Biochemist: The target is the FAD assembly factor SdhE from Pseudomonadota: MRREERSMLLWRCRRGARELDALLTPFTEQHYESMPTSQRAALGRLLKRQDPEILDWLFNRTRPDEPELGALIDAILEFKVKKKSQSPETE

The starting design is a 68-residue minibinder: PSLFDILISKFDESGGEPRIFRRLARRVIRKSRLSKRVKRMIRRALKRHRYDAKKAQDYILEILMNNQ

Predicted starting complex, target first:
Amino acid sequence: MRREERSMLLWRCRRGARELDALLTPFTEQHYESMPTSQRAALGRLLKRQDPEILDWLFNRTRPDEPELGALIDAILEFKVKKKSQSPETE
Amino acid sequence: PSLFDILISKFDESGGEPRIFRRLARRVIRKSRLSKRVKRMIRRALKRHRYDAKKAQDYILEILMNNQ
Repeated sequence: MRREERSMLLWRCRRGARELDALLTPFTEQHYESMPTSQRAALGRLLKRQDPEILDWLFNRTRPDEPELGALIDAILEFKVKKKSQSPETE
Repeated sequence: PSLFDILISKFDESGGEPRIFRRLARRVIRKSRLSKRVKRMIRRALKRHRYDAKKAQDYILEILMNNQ
């Protein structure tokens, strides 16, 4: 596992937009170690995009032009929902 | 500590100020054991992005990732 890659991805998560930082950083911290190489590469490409474009994806206003970026956006959104709460109805 | 960690620390020390970051980063690179070619690539990135420390750091970290 490459510590420099993880550090670079976490560096790129630092956008100065509080909503993005609060989502991208903990998602990357918790999922980096389990991601396949292709997903880590896709995360790198996602993080090179501009904040308004990423926000449009996260608010479901647009979809990424690559399937792997779309899957990554879906995973980030699932991470956000999962952390918010789990329904007690499933008991 | 890796050069990544050192450079990220220097960016934070600079407060993101372009002239301060450029001075700190150039000192780190000068003292490093990187090849002359890689040092030159990094110095070019610092000059090209001298008004945007975050962008300069993005390029420096990419250069380091690709030249290890």

Where do they meet?

Structural biologist: Near the target's N-terminus, at its helical Arg3, Glu4, Glu5, Ser7, Met8, Trp11 and Arg12, and its loop residues Met1, Arg14, Arg15 and Gly16. The binder faces this site with helices 1 and 4. Every structure and binding verdict here comes from computation rather than experiment.

Biochemist: Take the binder's mutations in turn, each against the parent sequence, meaning the best design so far. Is alanine in place of Leu61 harmful or helpful?

Structural biologist: Harmful, by prediction. Leu61, in helix 4, rests against the target's Met8 and Trp11. The mutant has no reliable bound model, probably because alanine is too short to fill that hydrophobic space.

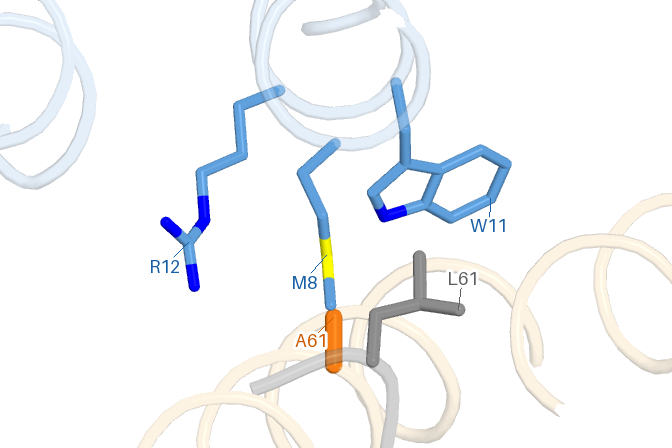
Alanine in place of Leu61, with the old side chain gray, the new one orange and the target's Met8, Trp11 and Arg12 blue. In every panel, a dashed line is a polar contact in that particular model; the text follows the consensus of the predictions, so the two can differ.

Biochemist: How does phenylalanine in place of Glu62 alter the interaction?

Structural biologist: The predicted interaction is diminished. Glu62, in helix 4, forms salt bridges with the target's Arg12 and Lys48. An uncharged ring cannot replace those, which may be why the mutant's placement is uncertain.

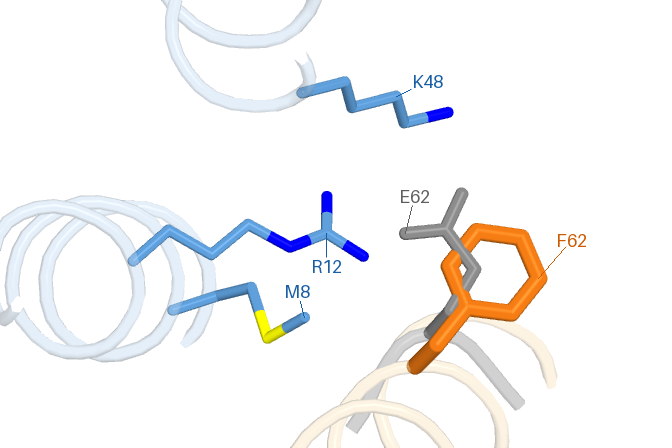
Phenylalanine in place of Glu62, with the target's Met8, Arg12 and Lys48.

Biochemist: Any binding penalty from serine in place of Phe11?

Structural biologist: Yes, a large predicted penalty. Phe11, in helix 1, lies against the target's Trp11. With serine no convincing complex emerges, suggesting that the indole ring needs a broad nonpolar partner.

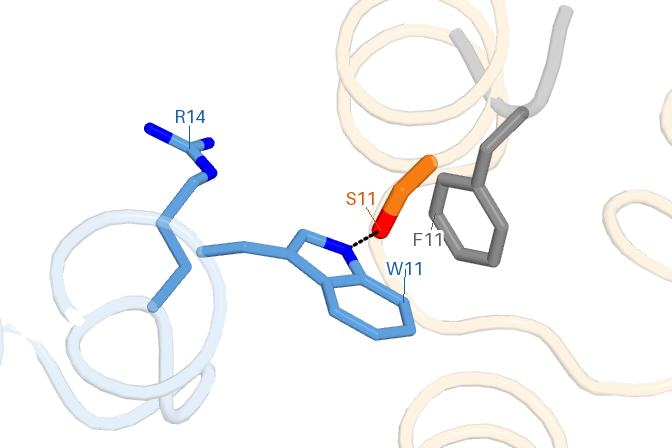
Serine in place of Phe11, with the target's Trp11 and Arg14.

Biochemist: Is tyrosine in place of Ile8, with tryptophans in place of Asp58 and Leu61, an upgrade or a downgrade?

Structural biologist: A steep computed downgrade. All three original residues meet the target's Trp11: Ile8 from helix 1 and Leu61 by packing, Asp58 from helix 4 by a hydrogen bond. The mutant cannot be placed reliably. Three bulky rings may crowd the site, but I can't single one out.

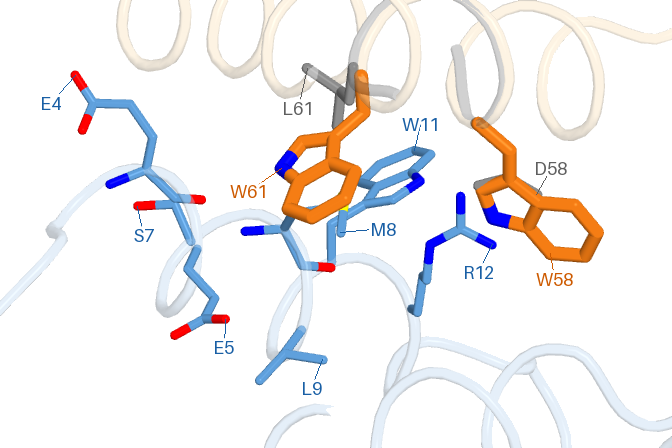
Tryptophans in place of Leu61 and Asp58, laid onto the parent sequence's pose near the target's Met8, Trp11 and Arg12.

Biochemist: Choose one label for threonine in place of Asp58: beneficial, detrimental or neutral.

Structural biologist: Beneficial, as modelled, and this becomes the parent sequence. Threonine keeps the hydrogen bond to the target's Trp11, though the binder's Ile8 loses touch with that ring. Perhaps an uncharged partner is easier to bury beside the indole than a carboxylate.

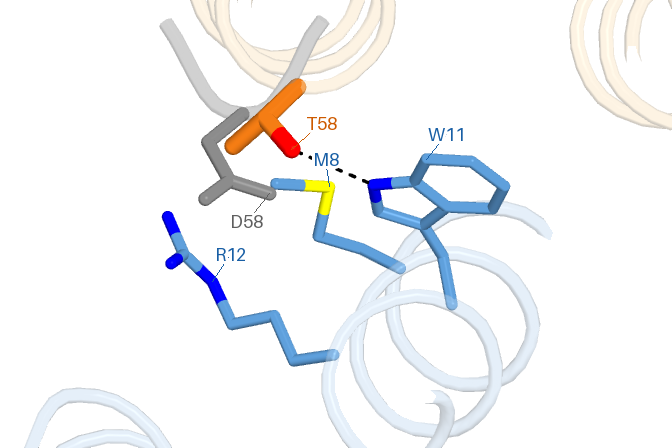
Threonine in place of Asp58, with the target's Met8, Trp11 and Arg12.

Biochemist: Does glutamine in place of Phe11 make the binder less effective?

Structural biologist: Yes, far less, by prediction. The phenyl ring against the target's Trp11 is gone, and no clear binding mode remains. Glutamine is longer than serine but still polar, so added length alone seems insufficient.

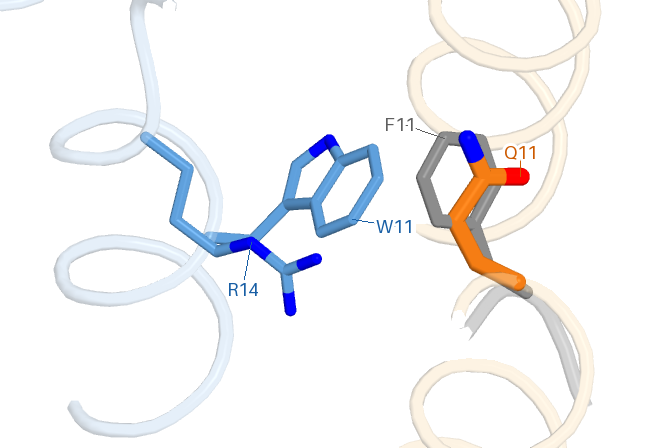
Glutamine in place of Phe11, laid onto the parent sequence's pose by the target's Trp11 and Arg14.

Biochemist: Leucine in place of Phe4, tyrosine in place of Leu61 and phenylalanine in place of Glu62: harmful or helpful?

Structural biologist: Very harmful, the prediction says. In the parent sequence, Phe4 of helix 1 covers the target's Glu4, Ser7 and Met8, Leu61 meets its Met8 and Trp11, and Glu62 touches its Met8 and pairs with its Arg12. The mutant has no dependable pose, and the blame can't be apportioned, although the Glu62 mutation is unfavorable alone in the starting design.

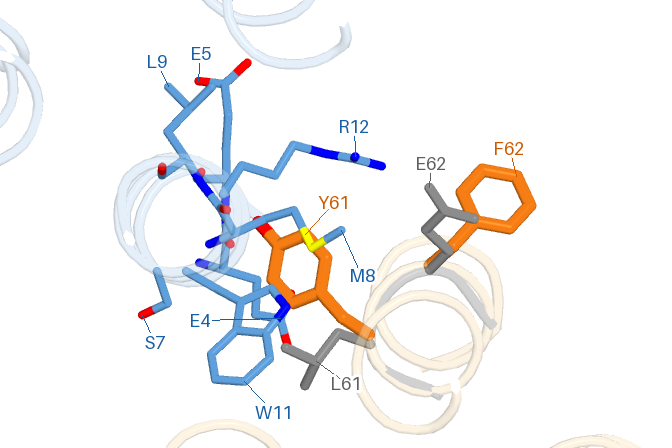
Phenylalanine in place of Glu62 and tyrosine in place of Leu61, laid onto the parent sequence's pose near the target's Met8, Trp11 and Arg12.

Biochemist: What does glutamine in place of Asp12 do to the interaction?

Structural biologist: It greatly diminishes the modelled interaction. Asp12, in helix 1, makes a salt bridge with the target's Arg14. The neutral amide leaves the complex ill-defined, so the charge probably matters.

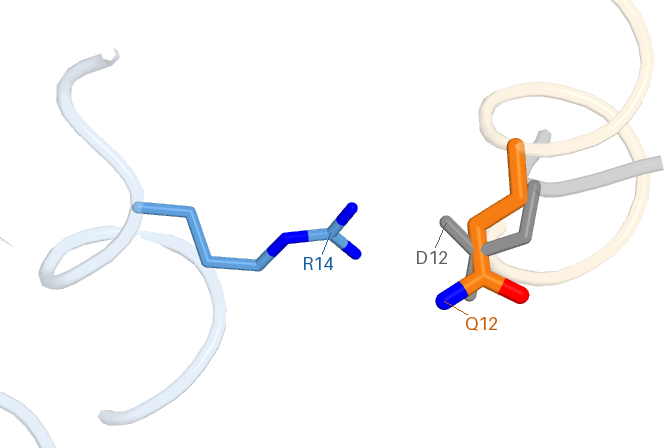
Glutamine in place of Asp12, with the target's Arg14.

Biochemist: Any penalty from tryptophan in place of Phe4, glutamate in place of Asp5 and aspartate in place of Phe11?

Structural biologist: Yes, a heavy one is expected. Along helix 1, Phe4 lies on the target's Glu4, Ser7 and Met8, Asp5 grazes its Ser7, and Phe11 meets its Trp11. The new contacts are uncertain. Given the other polar replacements, I suspect the loss of Phe11, but this mutant doesn't isolate it.

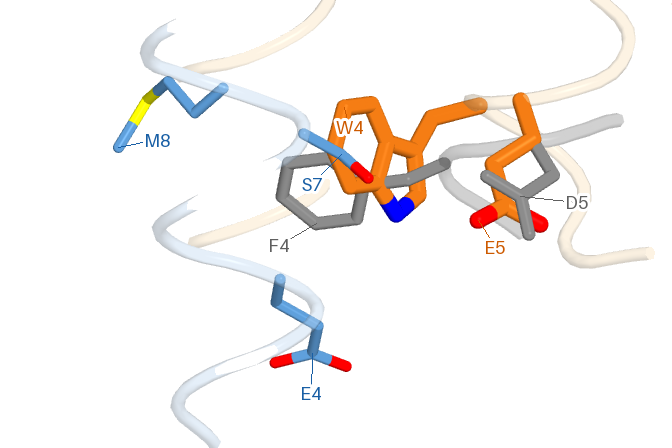
Tryptophan in place of Phe4 and glutamate in place of Asp5, with the target's Glu4, Ser7 and Met8.

Biochemist: Upgrade or downgrade: glycine in place of Lys54, aspartate in place of Glu62 and valine in place of Met65?

Structural biologist: A major predicted downgrade. In helix 4, Lys54 lies along the target's Trp11 and hydrogen-bonds to its Arg14 backbone, Glu62 pairs with its Arg12, and both Glu62 and Met65 touch its Met8. Shortening all three may remove too much contact, and no trustworthy pose results.

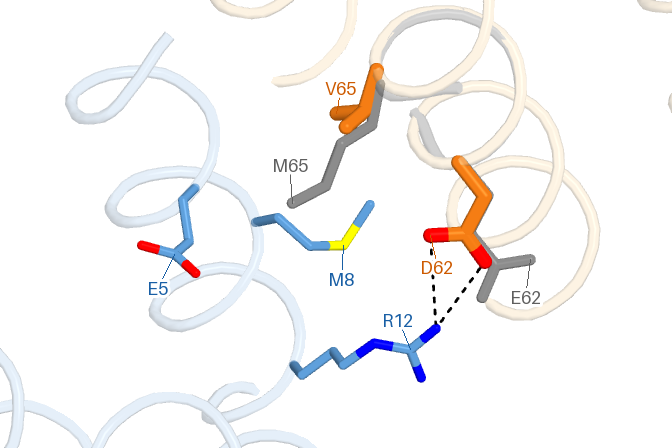
Aspartate in place of Glu62 and valine in place of Met65, with the target's Glu5, Met8 and Arg12.

Biochemist: Is leucine in place of Gln57 beneficial, detrimental or neutral?

Structural biologist: Beneficial, by prediction, so it joins the parent sequence. Both side chains reach from helix 4 to the target's Trp11, but nonpolar leucine plausibly suits the ring better. The binder's Ile8 also regains that ring, and its Asp5 gains a hydrogen bond to the target's Ser7.

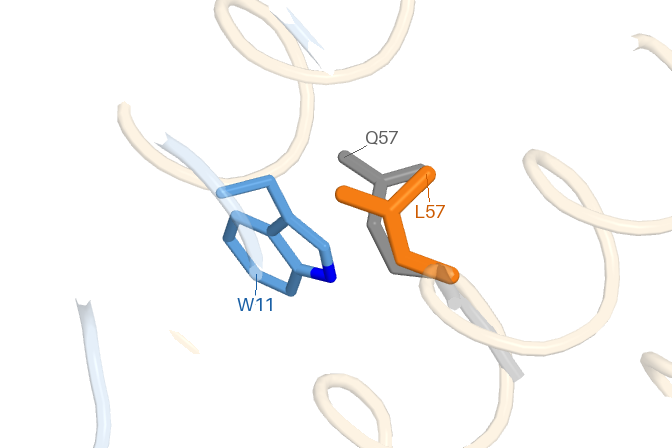
Leucine in place of Gln57, with the target's Trp11.

Biochemist: Does arginine in place of Lys54 render the binder less effective?

Structural biologist: No, about equally effective as modelled, and lysine stays. Arginine keeps the packing against the target's Trp11 and the hydrogen bond to its Arg14 backbone, and adds one to its Arg15 backbone without evident gain. Either long, positive side chain seems to serve.

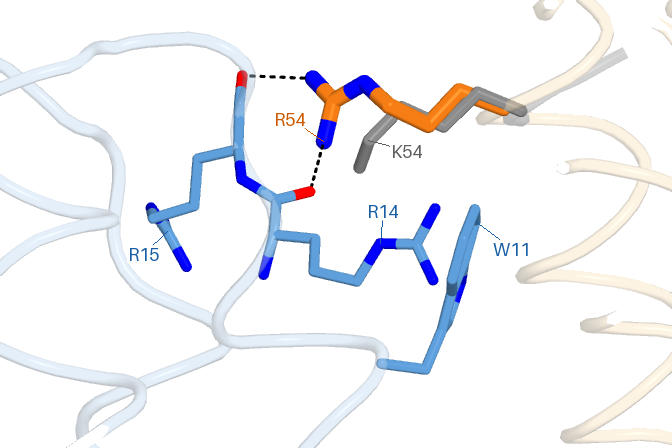
Arginine in place of Lys54, with the target's Trp11, Arg14 and Arg15.

Biochemist: Is glutamate in place of Asp12 harmful or helpful?

Structural biologist: Harmful, as computed. The salt bridge to the target's Arg14 survives, but the binder's Ile8 slips off the target's Trp11. The longer acid may shift the fit. That Ile8 contact also disappears in the favorable Thr58 mutant, though, so the contacts don't fully explain this.

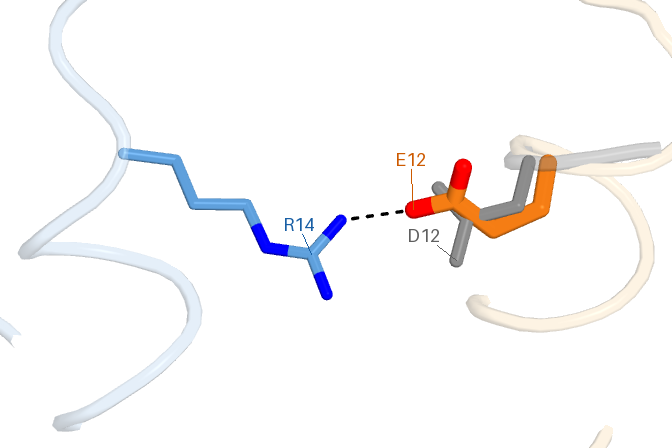
Glutamate in place of Asp12, with the target's Arg14.

Biochemist: How does arginine in place of Phe4 change the interaction?

Structural biologist: The predicted interaction is sharply diminished. Phe4 sits against the target's Glu4 and Met8, whereas arginine only brushes its Glu4 and Ser7. The binder's Asp5 also loses its hydrogen bond to that serine. Positive charge seems a poor exchange for the ring's packing, even near a glutamate.

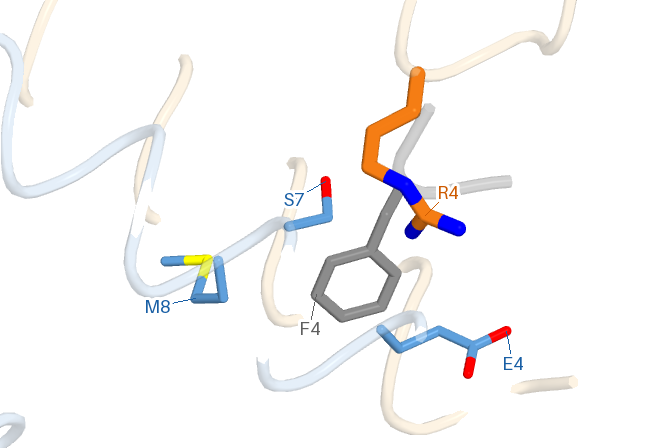
Arginine in place of Phe4, with the target's Glu4, Ser7 and Met8.

Biochemist: Any binding penalty from arginine in place of Phe11?

Structural biologist: Yes, a predicted penalty. Arginine still lies against the target's Trp11, but brings positive charge close to its Arg14. The long, flat-ended side chain may partly imitate phenylalanine while paying for the repulsion.

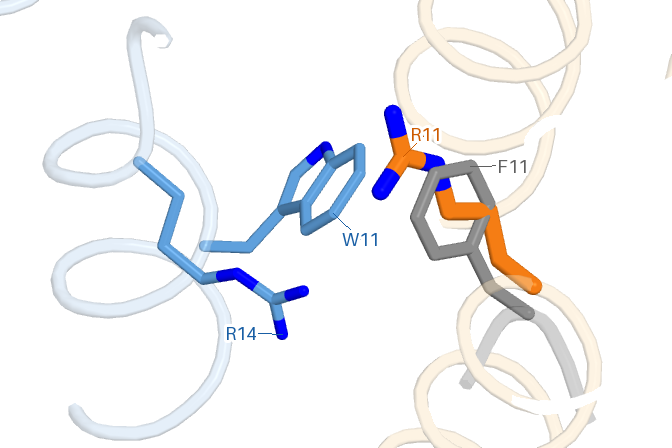
Arginine in place of Phe11, with the target's Trp11 and Arg14.

Biochemist: Tyrosine in place of Phe4, serine in place of Lys36 and glutamate in place of Tyr59: an upgrade or a downgrade?

Structural biologist: A computed upgrade, and all three enter the parent sequence. Tyr4 keeps the contact with the target's Glu4 but not its Met8. Binder positions 36, in helix 3, and 59, in helix 4, have no consistent contact with the target before or after. The contacts don't account for the gain, and no single mutation earns the credit.

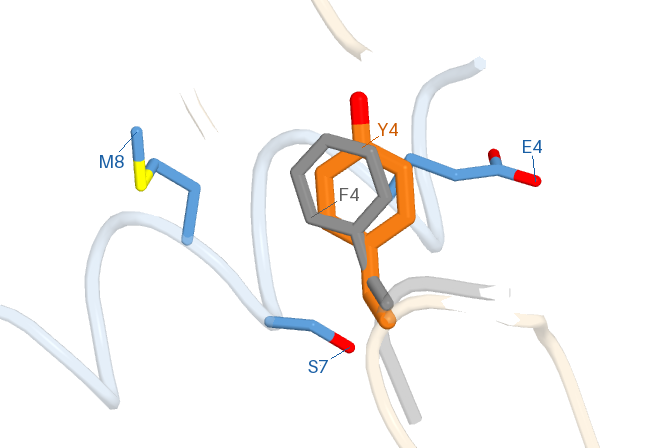
Tyrosine in place of Phe4, with the target's Glu4, Ser7 and Met8.

Biochemist: Pick a label for aspartate in place of Glu62: beneficial, detrimental or neutral.

Structural biologist: Neutral, by prediction, so glutamate stays. Aspartate retains the salt bridge to the target's Arg12 but gives up its Met8. Meanwhile the binder's Tyr4 picks up that methionine and its Ile8 reaches the target's Ser7, possibly compensating. Charge appears to matter more than length here.

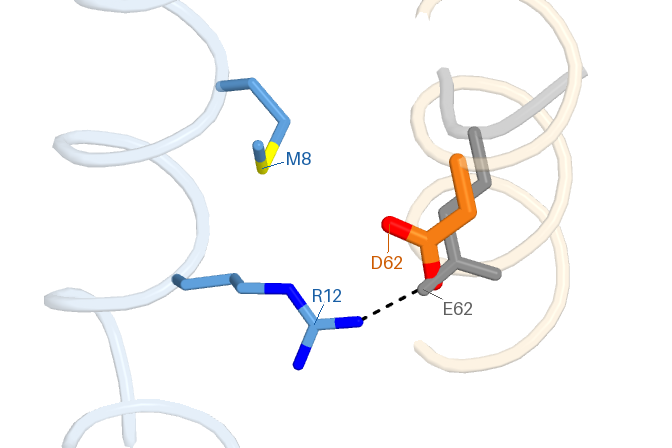
Aspartate in place of Glu62, with the target's Met8 and Arg12.

Biochemist: Is the binder less effective with arginine in place of Lys54, alanine in place of Leu61 and asparagine in place of Gln68?

Structural biologist: Yes, much less, as modelled. Lys54 meets the target's Trp11 and the backbone of its Arg14 and Arg15, Leu61 spans its Met8 and Trp11, and Gln68, in the binder's tail, touches the target's Met1. The mutant's position is unresolved. The single mutants point toward alanine, but asparagine's share is unknown.

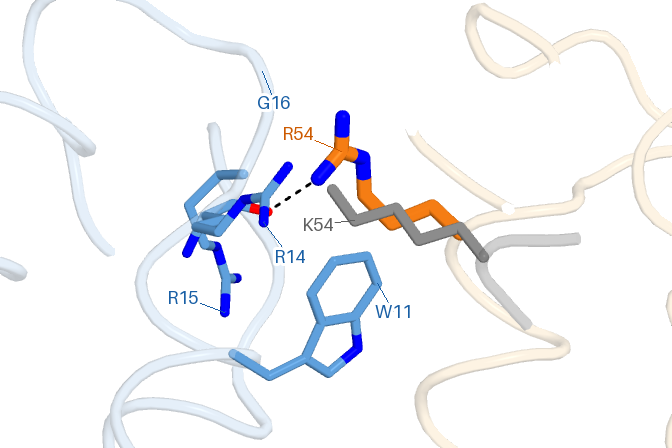
Arginine in place of Lys54, with the target's Trp11, Arg14, Arg15 and Gly16.

Biochemist: Is phenylalanine in place of Leu57 harmful or helpful?

Structural biologist: Very harmful, by prediction. Leu57 nestles against the target's Trp11, while phenylalanine yields no credible bound arrangement. Since glutamine and leucine both fit, the rigid ring is probably too bulky.

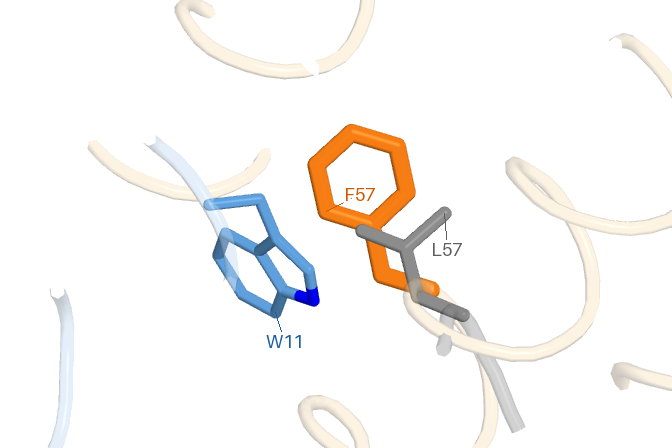
Phenylalanine in place of Leu57, with the target's Trp11.

Biochemist: Which design comes out best overall?

Structural biologist: The one carrying Tyr4, Ser36, Leu57, Thr58 and Glu59. It is predicted to bind far better than the start, with a confidently modelled interface. Its sequence is: PSLYDILISKFDESGGEPRIFRRLARRVIRKSRLSSRVKRMIRRALKRHRYDAKKALTEILEILMNNQ

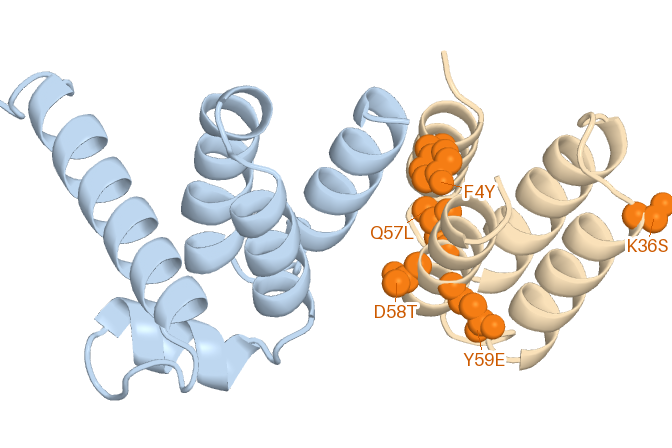
The whole final complex, with the target pale blue, the binder pale orange and side chains that differ from the start as orange spheres.

Biochemist: So what does this target want from a binder?

Structural biologist: The predictions favor a snug, mostly nonpolar pocket around the target's Trp11. The binder builds it from an aromatic ring at 11, leucines at 57 and 61, and Ile8, with threonine at 58 supplying an uncharged hydrogen bond. Lysine or arginine at 54 flanks the indole and reaches the backbone of the target's loop.

Around that core, they favor acids facing the target's arginines: specifically aspartate at binder position 12 for Arg14, and either acid at 62 for Arg12. An aromatic residue at binder position 4 covers the target's Glu4, and the binder's Met65 lies against the target's Glu5 and Met8, though its separate worth is unknown.

They argue against polar or charged residues at binder position 11, arginine at 4, alanine at 61, phenylalanine at 57, and losing the negative charge at 12 or 62. Near the target's tryptophan, fit appears to count as much as hydrophobicity.